User: The target is the [ribosomal protein bS18]-alanine N-acetyltransferase from Neptunomonas.

Target sequence: MVEFSLLCEGNIASIMPIETRLFAEECWSEGQVKSQLNNPRCLNLAVSISKELLGFVLVSSVLDEAELYQIAILPKAQGLGLATSLLHELVNRLKDLGITRLMLEVRETNTAAVKLYTSFGFVLDGCRKGYYTSLQGREDALLYSYQII

Starting minibinder: SSPAKIIADIEAYFAGFDLKIVFEVVREFLESLEEEGDLEEKVEAFAEELDERLGGKLDEPEFRAFMRILRKVAEFSEDEKEELRRLVDEKIAQ

This is the structural model for those sequences.
């Protein structure tokens, strides 16, 4: 059974290996994750099966808009629709909080994430040129949004 | 899009920091909007100014949240900007 829960400091030990594995040089530090989990303007959800944390999403809000900072599903759990299920749960919780718009920025080369977002119903709003830096140079950010309701 | 709600968001996001410094930077940003200039350049510059005045202690999420706060402030009507300026002045004088 797929279960959703709020992340807390007790989850940091489970989150950090996922961060390192999936985000490499863009992974957040333990301190950054701790700060996110303790911020009252943030909504941070885990997805689990049989009490095993398999993925998470980190979100913040300002006024009636939210930004998705990270979404992660462990490779062994990919292909099960968990990312889509997590996004649906997130949107339902944001709606209950009065949030009307969910925004995100993603590397243009992150094709798996772009496909997830477009398939979910995010709309491309624009692009920030050279927003991301990398060992290979600069890379544009794609800006997506999702209207809640 | 209420000025009072932005004050509350600032207090929540930056509770572990010197809030007087945070509000001073917001006030300076509001004053900068009366002058010509590229908005995104201003937003980034004022976020960097905040980080510097707070001793380089902003994490990436806090830095991005501040930039989003400034963008929302720039979208306020003139009446909303005036109300925000008043509220910020009150917080600084506190």
């Amino acid at each position: 059974m797929v279960e959703f829960s709020l992340l807390c400091e007790g989850n940091i030990a489970s989150i950090m290996p996922i961060e390192t594995r999936l985000f490499a040089e863009e992974c957040w530090s333990e301190g950054q994750v701790k700060s996110q989990l303790n911020n009252p303007r943030c909504l941070n959800l885990a997805v689990s099966i049989s009490k095993e944390l398999l993925g998470f999403v980190l979100v913040s809000s300002v006024l009636d808009e939210a930004e998705l900072y990270q979404i992660a599903i462990l490779p062994k759990a990919q292909g099960l629709g968990l990312a889509t299920s997590l996004l649906h749960e997130l949107v339902n919780r944001l709606k209950d909080l009065g949030i009307t718009r969910l925004m995100l920025e993603v590397r243009e080369t992150n094709t798996a994430a772009v496909k997830l977002y477009t398939s979910f119903g995010f709309v491309l709003d624009g692009c920030r040129k050279g927003y991301y830096t990398s060992l290979q140079g600069r890379e544009d950010a794609l800006l997506y949004s999702y209207q809640i309701i | 899009s209420s000025p009072a709600k932005i004050i509350a968001d600032i207090e929540a996001y930056f509770a572990g920091f010197d809030l007087k410094i945070v509000f001073e930077v917001v006030r300076e940003f509001l004053e900068s909007l009366e002058e010509e200039g590229d908005l995104e350049e201003k937003v980034e510059a004022f976020a960097e100014e905040l980080d510097e005045r707070l001793g380089g202690k902003l994490d990436e999420p806090e830095f991005r949240a501040f930039m989003r706060i400034l963008r929302k402030v720039a979208e306020f009507s003139e009446d909303e900007k005036e109300e925000l300026r008043r509220l910020v002045d009150e917080k600084i004088a506190q």

Expert: The structures and binding effects that follow may be plausible, but all are computed rather than measured.

User: The first round is E40S+R68F. Binder Glu40, in helix 3, forms a salt bridge with target Arg128. Binder Arg68, in helix 4, hydrogen-bonds to target Ser60 and pairs with Glu67. Tell me if these mutations compromise binding.

Expert: Yes, predicted binding is badly compromised, and the starting design remains the current lead. No reliable complex emerges. Both mutations remove a salt bridge, so either could be responsible.

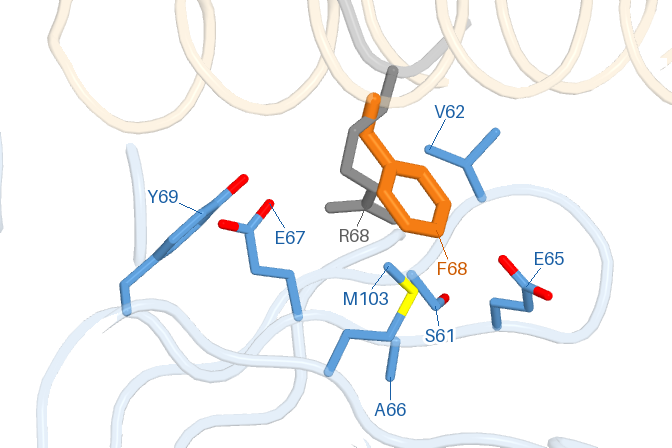
R68F near target Val62, Glu65 and Glu67, with the old side chain gray, the new one orange and target residues blue. These views use one predicted model apiece and draw its polar contacts as dashes; the description keeps to bonds found in a majority of the models.

User: Binder Ala8, in helix 1, only grazes target Arg41. Does A8L+R68E, which also changes the partner of target Glu67, bind less well than the current lead?

Expert: Yes, far less well in the predictions, with no dependable placement. Glutamate probably clashes in charge with target Glu65 and Glu67, although the leucine's share is unknown.

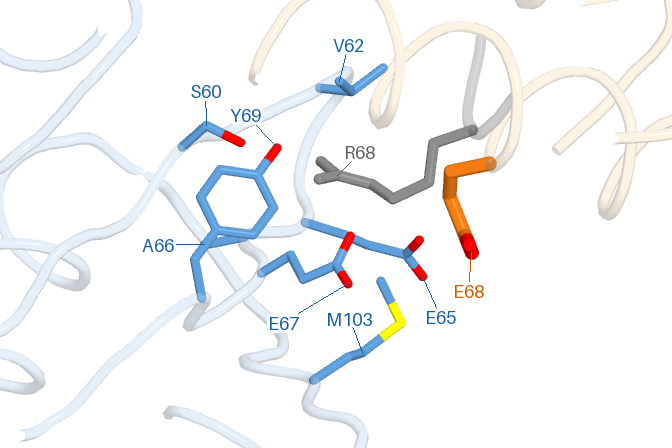
R68E with target Ser60, Glu65 and Glu67.

User: Binder Ala12 rests against target Arg41, and binder Glu40 pairs with target Arg128. Is the effect of A12S+E40R on affinity positive, negative, or null?

Expert: Negative, as modelled, and the binding mode becomes uncertain. The new arginine could repel target Arg128, while serine makes a small nonpolar contact more polar. The two effects can't be separated.

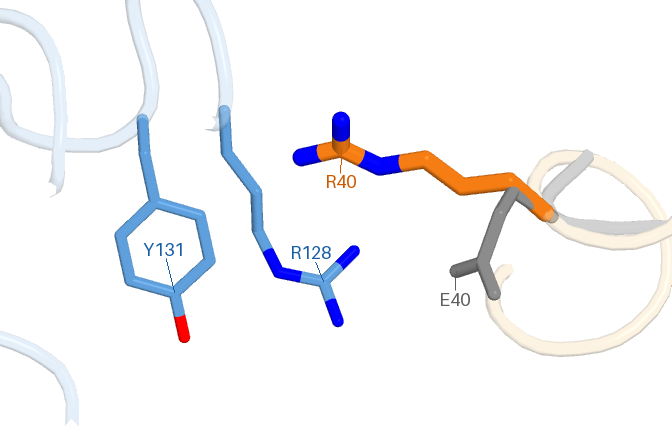
E40R, overlaid on the earlier design's pose, with target Arg128 and Tyr131.

User: Tell me if R68F alone, replacing the binder's link to target Ser60 and Glu67, compromises binding.

Expert: Yes, severely, according to the predictions, which find no convincing arrangement. This mutation is therefore damaging even without E40S. Phenylalanine offers neither a positive charge nor a hydrogen-bond donor, and this acidic stretch of target strand probably needs such a partner.

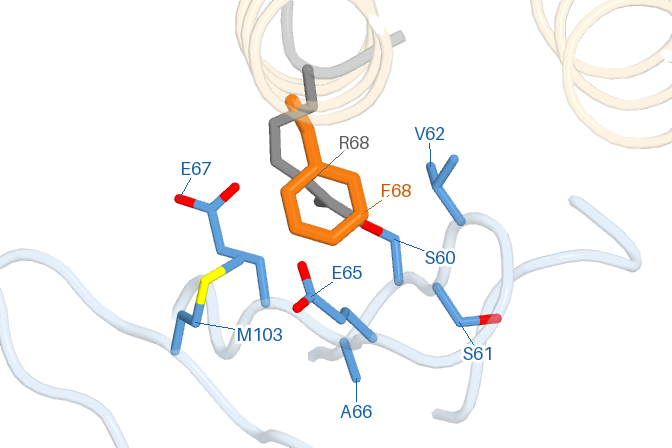
R68F with target Ser60, Val62, Glu67 and Met103.

User: Binder Arg64, in helix 4, pairs with target Glu67 and lies against Tyr69. Does R64K bind less well than the current lead?

Expert: No, it is predicted to bind about as well, and it isn't adopted. Lysine keeps both contacts and adds a salt bridge to target Glu105. A long, positive side chain of either kind seems to suffice.

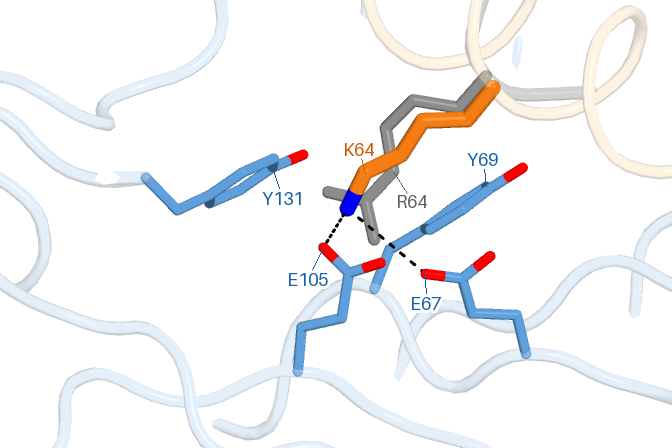
R64K with target Glu67, Tyr69 and Glu105.

User: Binder Lys72, also in helix 4, leans on target Leu63 and forms a salt bridge with Glu65. Is the effect of K72P positive, negative, or null?

Expert: Strongly negative for computed affinity, with no trustworthy complex. Proline removes the charge and the long carbon chain. It also lacks the backbone NH that a helix needs, so distortion may add to the loss.

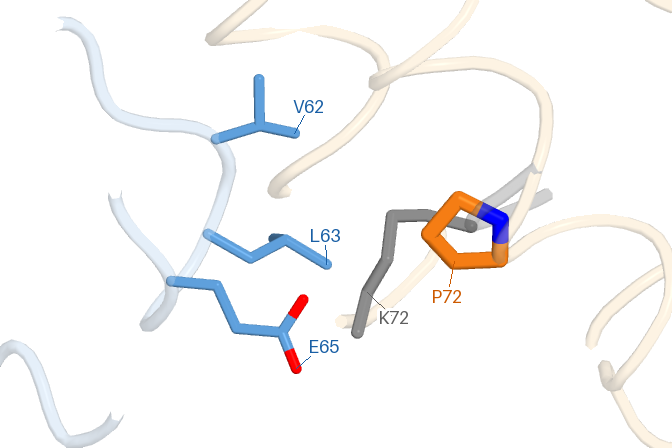
K72P, overlaid on the earlier pose, with target Val62, Leu63 and Glu65.

User: Binder Asp59, in a loop, touches target Gln32, and binder Pro61, early in helix 4, sits against target Trp28 and Tyr69. Tell me if D59S+P61K compromises binding.

Expert: Yes, predicted binding falls sharply, and the binder's position is unresolved. A compact proline ring plausibly suits those aromatic side chains better than a flexible, charged lysine, but D59S may also contribute.

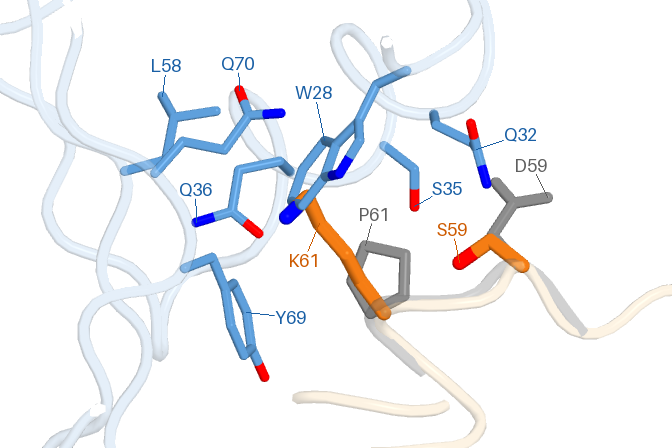
P61K and D59S, overlaid on the earlier pose, with target Trp28, Gln32 and Tyr69.

User: Binder Lys5, in helix 1, contacts target Leu63. Does K5A bind less well than the current lead?

Expert: No, about equally well in the model, so the lead stands. Alanine hardly reaches Leu63, while a backbone hydrogen bond appears between binder Tyr13 and target Asn39. The lysine seems dispensable.

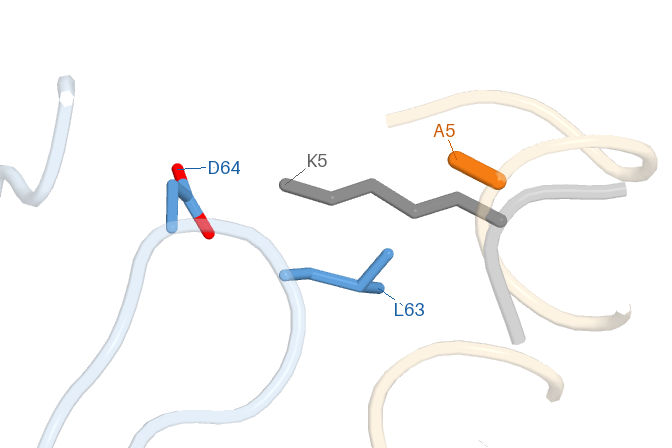
K5A with target Leu63 and Asp64.

User: Binder Ile6 also lies against target Leu63. Is the effect of I6S+E40T, which changes the partner of target Arg128 too, positive, negative, or null?

Expert: Markedly negative, as predicted, with no settled binding mode. Serine gives up a hydrophobic contact and threonine gives up a salt bridge. Either loss could explain it.

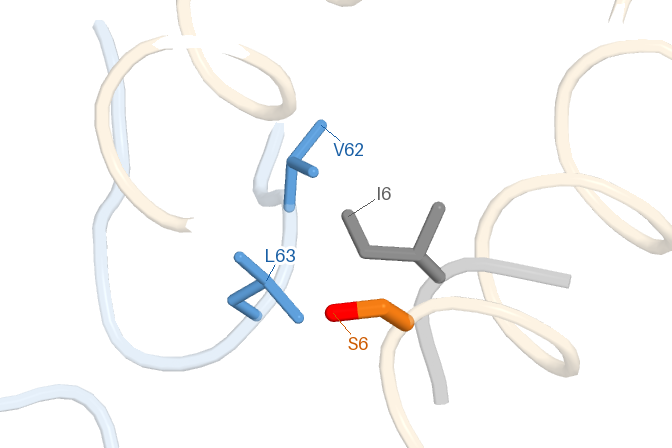
I6S with target Val62 and Leu63.

User: Binder Tyr13, in helix 1, rests on target Asn39 and Arg41, and binder Arg68 engages target Ser60 and Glu67. Tell me if Y13L+R68T compromises binding.

Expert: Yes, binding is expected to weaken, and the complex is poorly defined. Threonine is short and uncharged, which fits the earlier trouble with replacing Arg68. Leucine's own effect remains unknown.

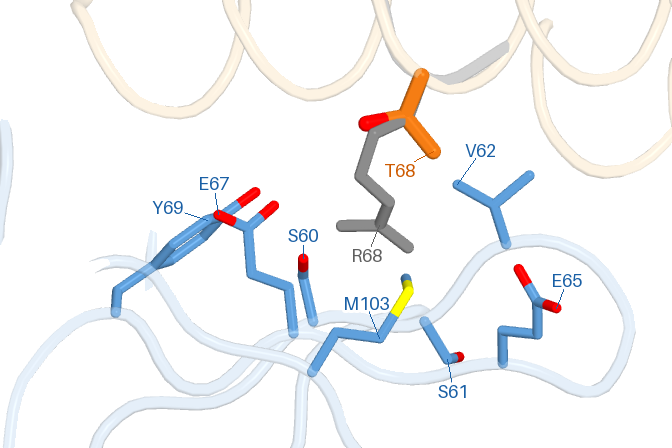
R68T, overlaid on the earlier pose, with target Ser60, Glu65 and Glu67.

User: Binder Asp9, in helix 1, forms a salt bridge with target Arg41 and a hydrogen bond to the backbone of Leu63. Does D9T bind less well than the current lead?

Expert: Yes, less well by prediction, and its placement is unreliable. Aspartate's carboxylate ties together separate parts of the target surface, which a neutral hydroxyl probably cannot do.

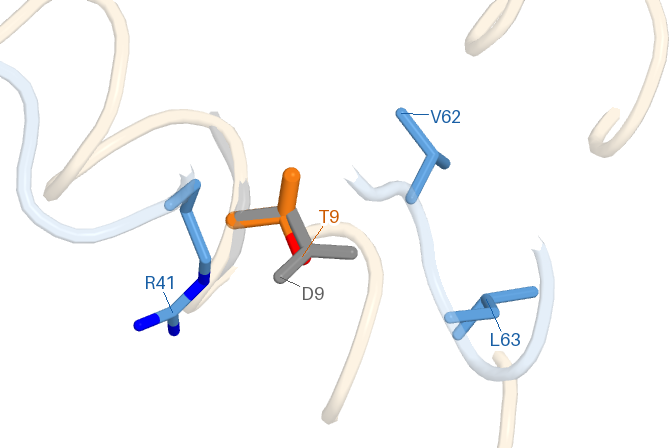
D9T, overlaid on the earlier pose, with target Arg41, Val62 and Leu63.

User: Y13H replaces the binder tyrosine lying against target Asn39 and Arg41. Is its effect on affinity positive, negative, or null?

Expert: Strongly positive in the predictions, and this variant becomes the current lead. His13 keeps the Arg41 contact and hydrogen-bonds to target Asn39 and the backbone of Ser61. Binder Ala12 also gains contact with target Pro40. The smaller ring, whose nitrogens can donate and accept hydrogen bonds, probably fits this polar site better.

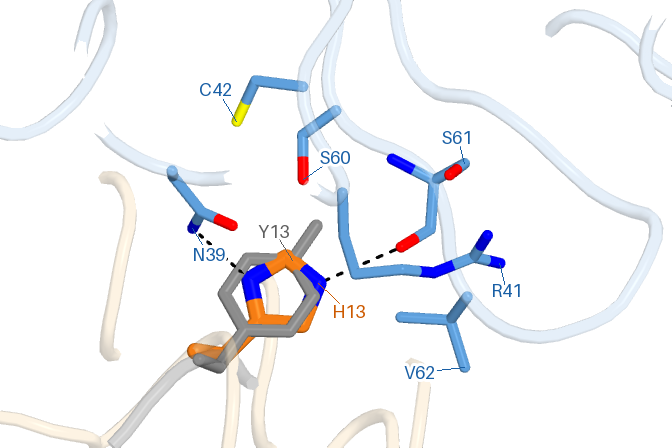
Y13H with target Asn39, Arg41 and Ser61.

User: Binder Ser2, at the start of helix 1, just brushes target Leu63. Tell me if S2A compromises binding.

Expert: No, modelled binding is essentially intact, and the lead is unchanged. Alanine is just as peripheral. Elsewhere, binder Arg64 loses a salt bridge that the lead makes with target Glu105. Binder Arg68 loses its hydrogen bond to target Ser60 and its packing against Glu67, and approaches the like-charged Arg101. Those particular contacts appear able to shift at little cost.

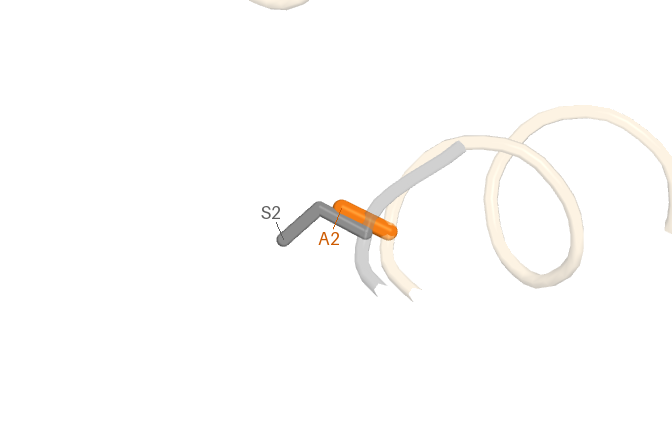
S2A, with no target residue near enough to be drawn.

User: Does I6D, changing the binder isoleucine that meets target Leu63, bind less well than the current lead?

Expert: Yes, far less well as computed, with no credible complex. Aspartate puts a charge against a hydrophobic side chain and may disturb the binder's own packing. Together with the serine-containing variant, this suggests that position 6 needs to be nonpolar.

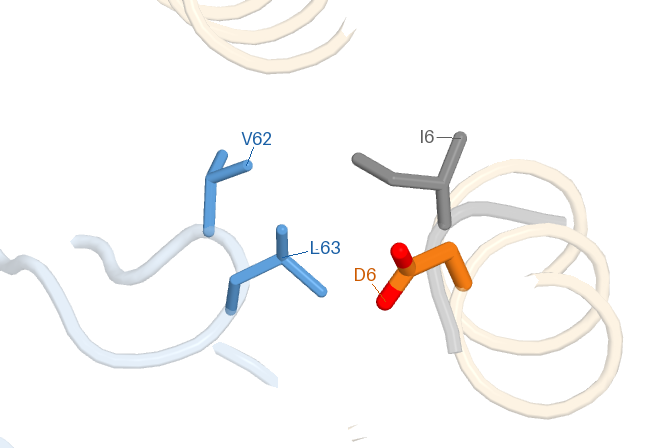
I6D, overlaid on the earlier pose, with target Val62 and Leu63.

User: Binder Lys5 touches target Leu63. In the current lead, binder Arg64 pairs with target Glu67 and Glu105 and lies against Tyr69. Is the effect of K5L+R64K positive, negative, or null?

Expert: Positive for predicted affinity, and both mutations join the lead. Leu5 sits against Leu63, and Lys64 keeps the salt bridges and the Tyr69 contact, although binder Arg68 loses hydrogen bonds to target Ser60 and Tyr69. A better hydrophobic match at Leu63 is a plausible cause, since R64K alone changed little. That was before His13, however, and K5L is never tried alone, so the credit stays with the pair.

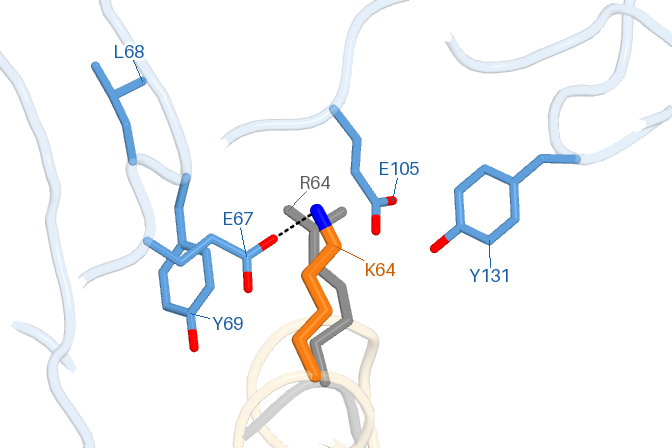
R64K with target Glu67, Tyr69, Glu105 and Tyr131.

User: Binder Ser2 skims target Leu63, and binder Phe63, in helix 4, makes no lasting contact with the target. Tell me if S2R+F63R compromises binding.

Expert: It doesn't; it is predicted to strengthen it, and both mutations are carried forward. Binder Arg2 still only skims Leu63, and binder Arg63 has no consistent partner on the target. The contacts don't explain the gain, and neither mutation can be singled out.

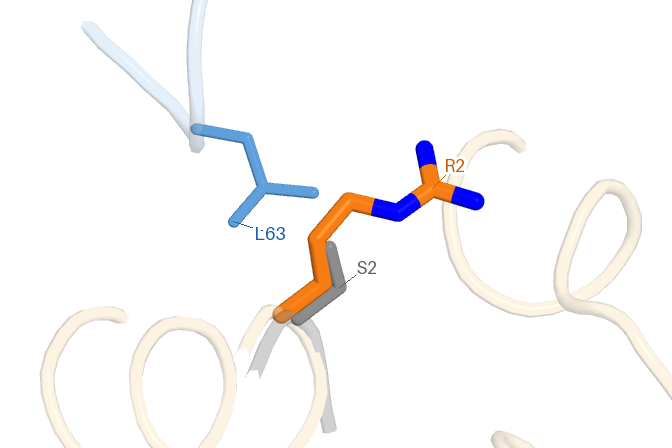
S2R with target Leu63.

User: Binder Phe76, in the loop after helix 4, rests against target Leu63 in the current lead. Does F76V bind less well?

Expert: Yes, less well in the model, so Phe76 stays. Valine makes no sustained contact with the target, probably because it is too short to reach Leu63. Binder Arg68 is no longer close to the like-charged target Arg101, but any relief apparently fails to compensate.

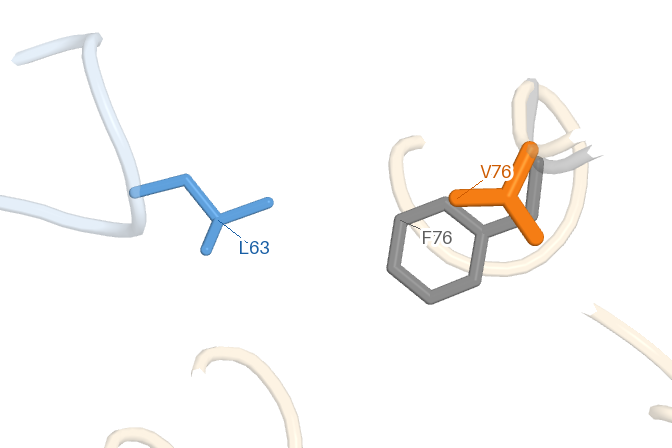
F76V with target Leu63.

User: Binder Ala12 lies against target Pro40 and Arg41, while binder Arg71, in helix 4, sits near the like-charged target Arg128. Is the effect of A12Y+R71A positive, negative, or null?

Expert: Heavily negative, by prediction, with no well-defined complex, so the lead is retained. Tyrosine may be too bulky for the space beside the target loop. Removing a possible repulsion at position 71 might seem helpful, but its separate effect is unknown.

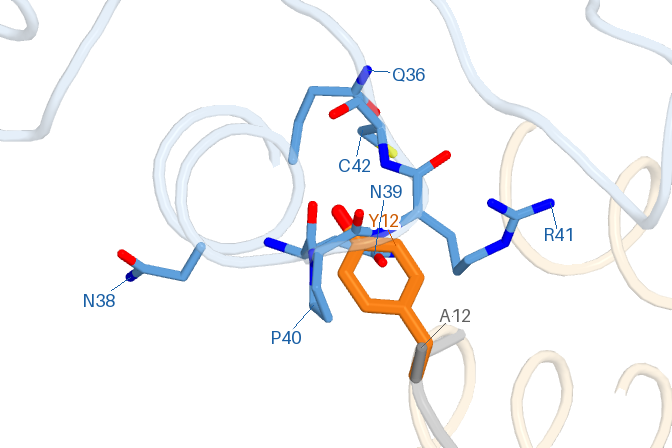
A12Y, overlaid on the earlier pose, with target Asn39, Pro40 and Arg41.

User: Which design is best overall, and what does this target want from a binder?

Expert: The best carries S2R+K5L+Y13H+F63R+R64K. It is predicted to bind far better than the starting design, with a confidently modelled interface.

Final sequence: SRPALIIADIEAHFAGFDLKIVFEVVREFLESLEEEGDLEEKVEAFAEELDERLGGKLDEPERKAFMRILRKVAEFSEDEKEELRRLVDEKIAQ

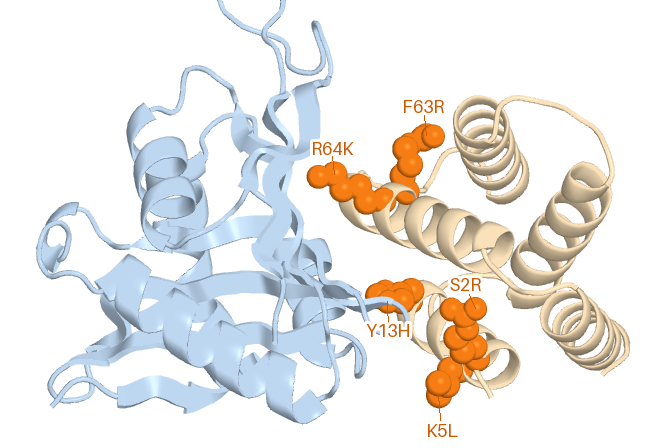
The whole final complex, with the target pale blue, the binder pale orange and side chains that differ from the start as orange spheres.

The predictions favor an interface carried by binder helices 1 and 4, with hydrophobic side chains gathered around target Leu63. Binder Ile6 and the large ring of Phe76 have the clearest support there. Leu5 joins them, though its position tolerates alanine.

Along helix 1, they favor Asp9 to link target Arg41 with the Leu63 backbone, and His13, the clearest single gain, to hydrogen-bond with target Asn39 and the Ser61 backbone. A small residue at binder position 12 looks prudent.

Along helix 4, they favor long, positive side chains facing the target's acidic residues. In the final model, binder Lys64 pairs with target Glu67 and Glu105, binder Arg68 with target Glu65, and binder Lys72 with target Asp64 and Glu65. Binder Pro61 against target Trp28 and Tyr69, Asp59 beside target Gln32, and Glu40 also seem worth keeping, though they are only changed in pairs. The arginines at binder positions 2 and 63 help as a pair for reasons that remain unclear.

The predictions disfavor a charge like aspartate's at binder position 6, loss of the acid at 9, loss of the positive charge at 68, proline at 72, and a short side chain at 76.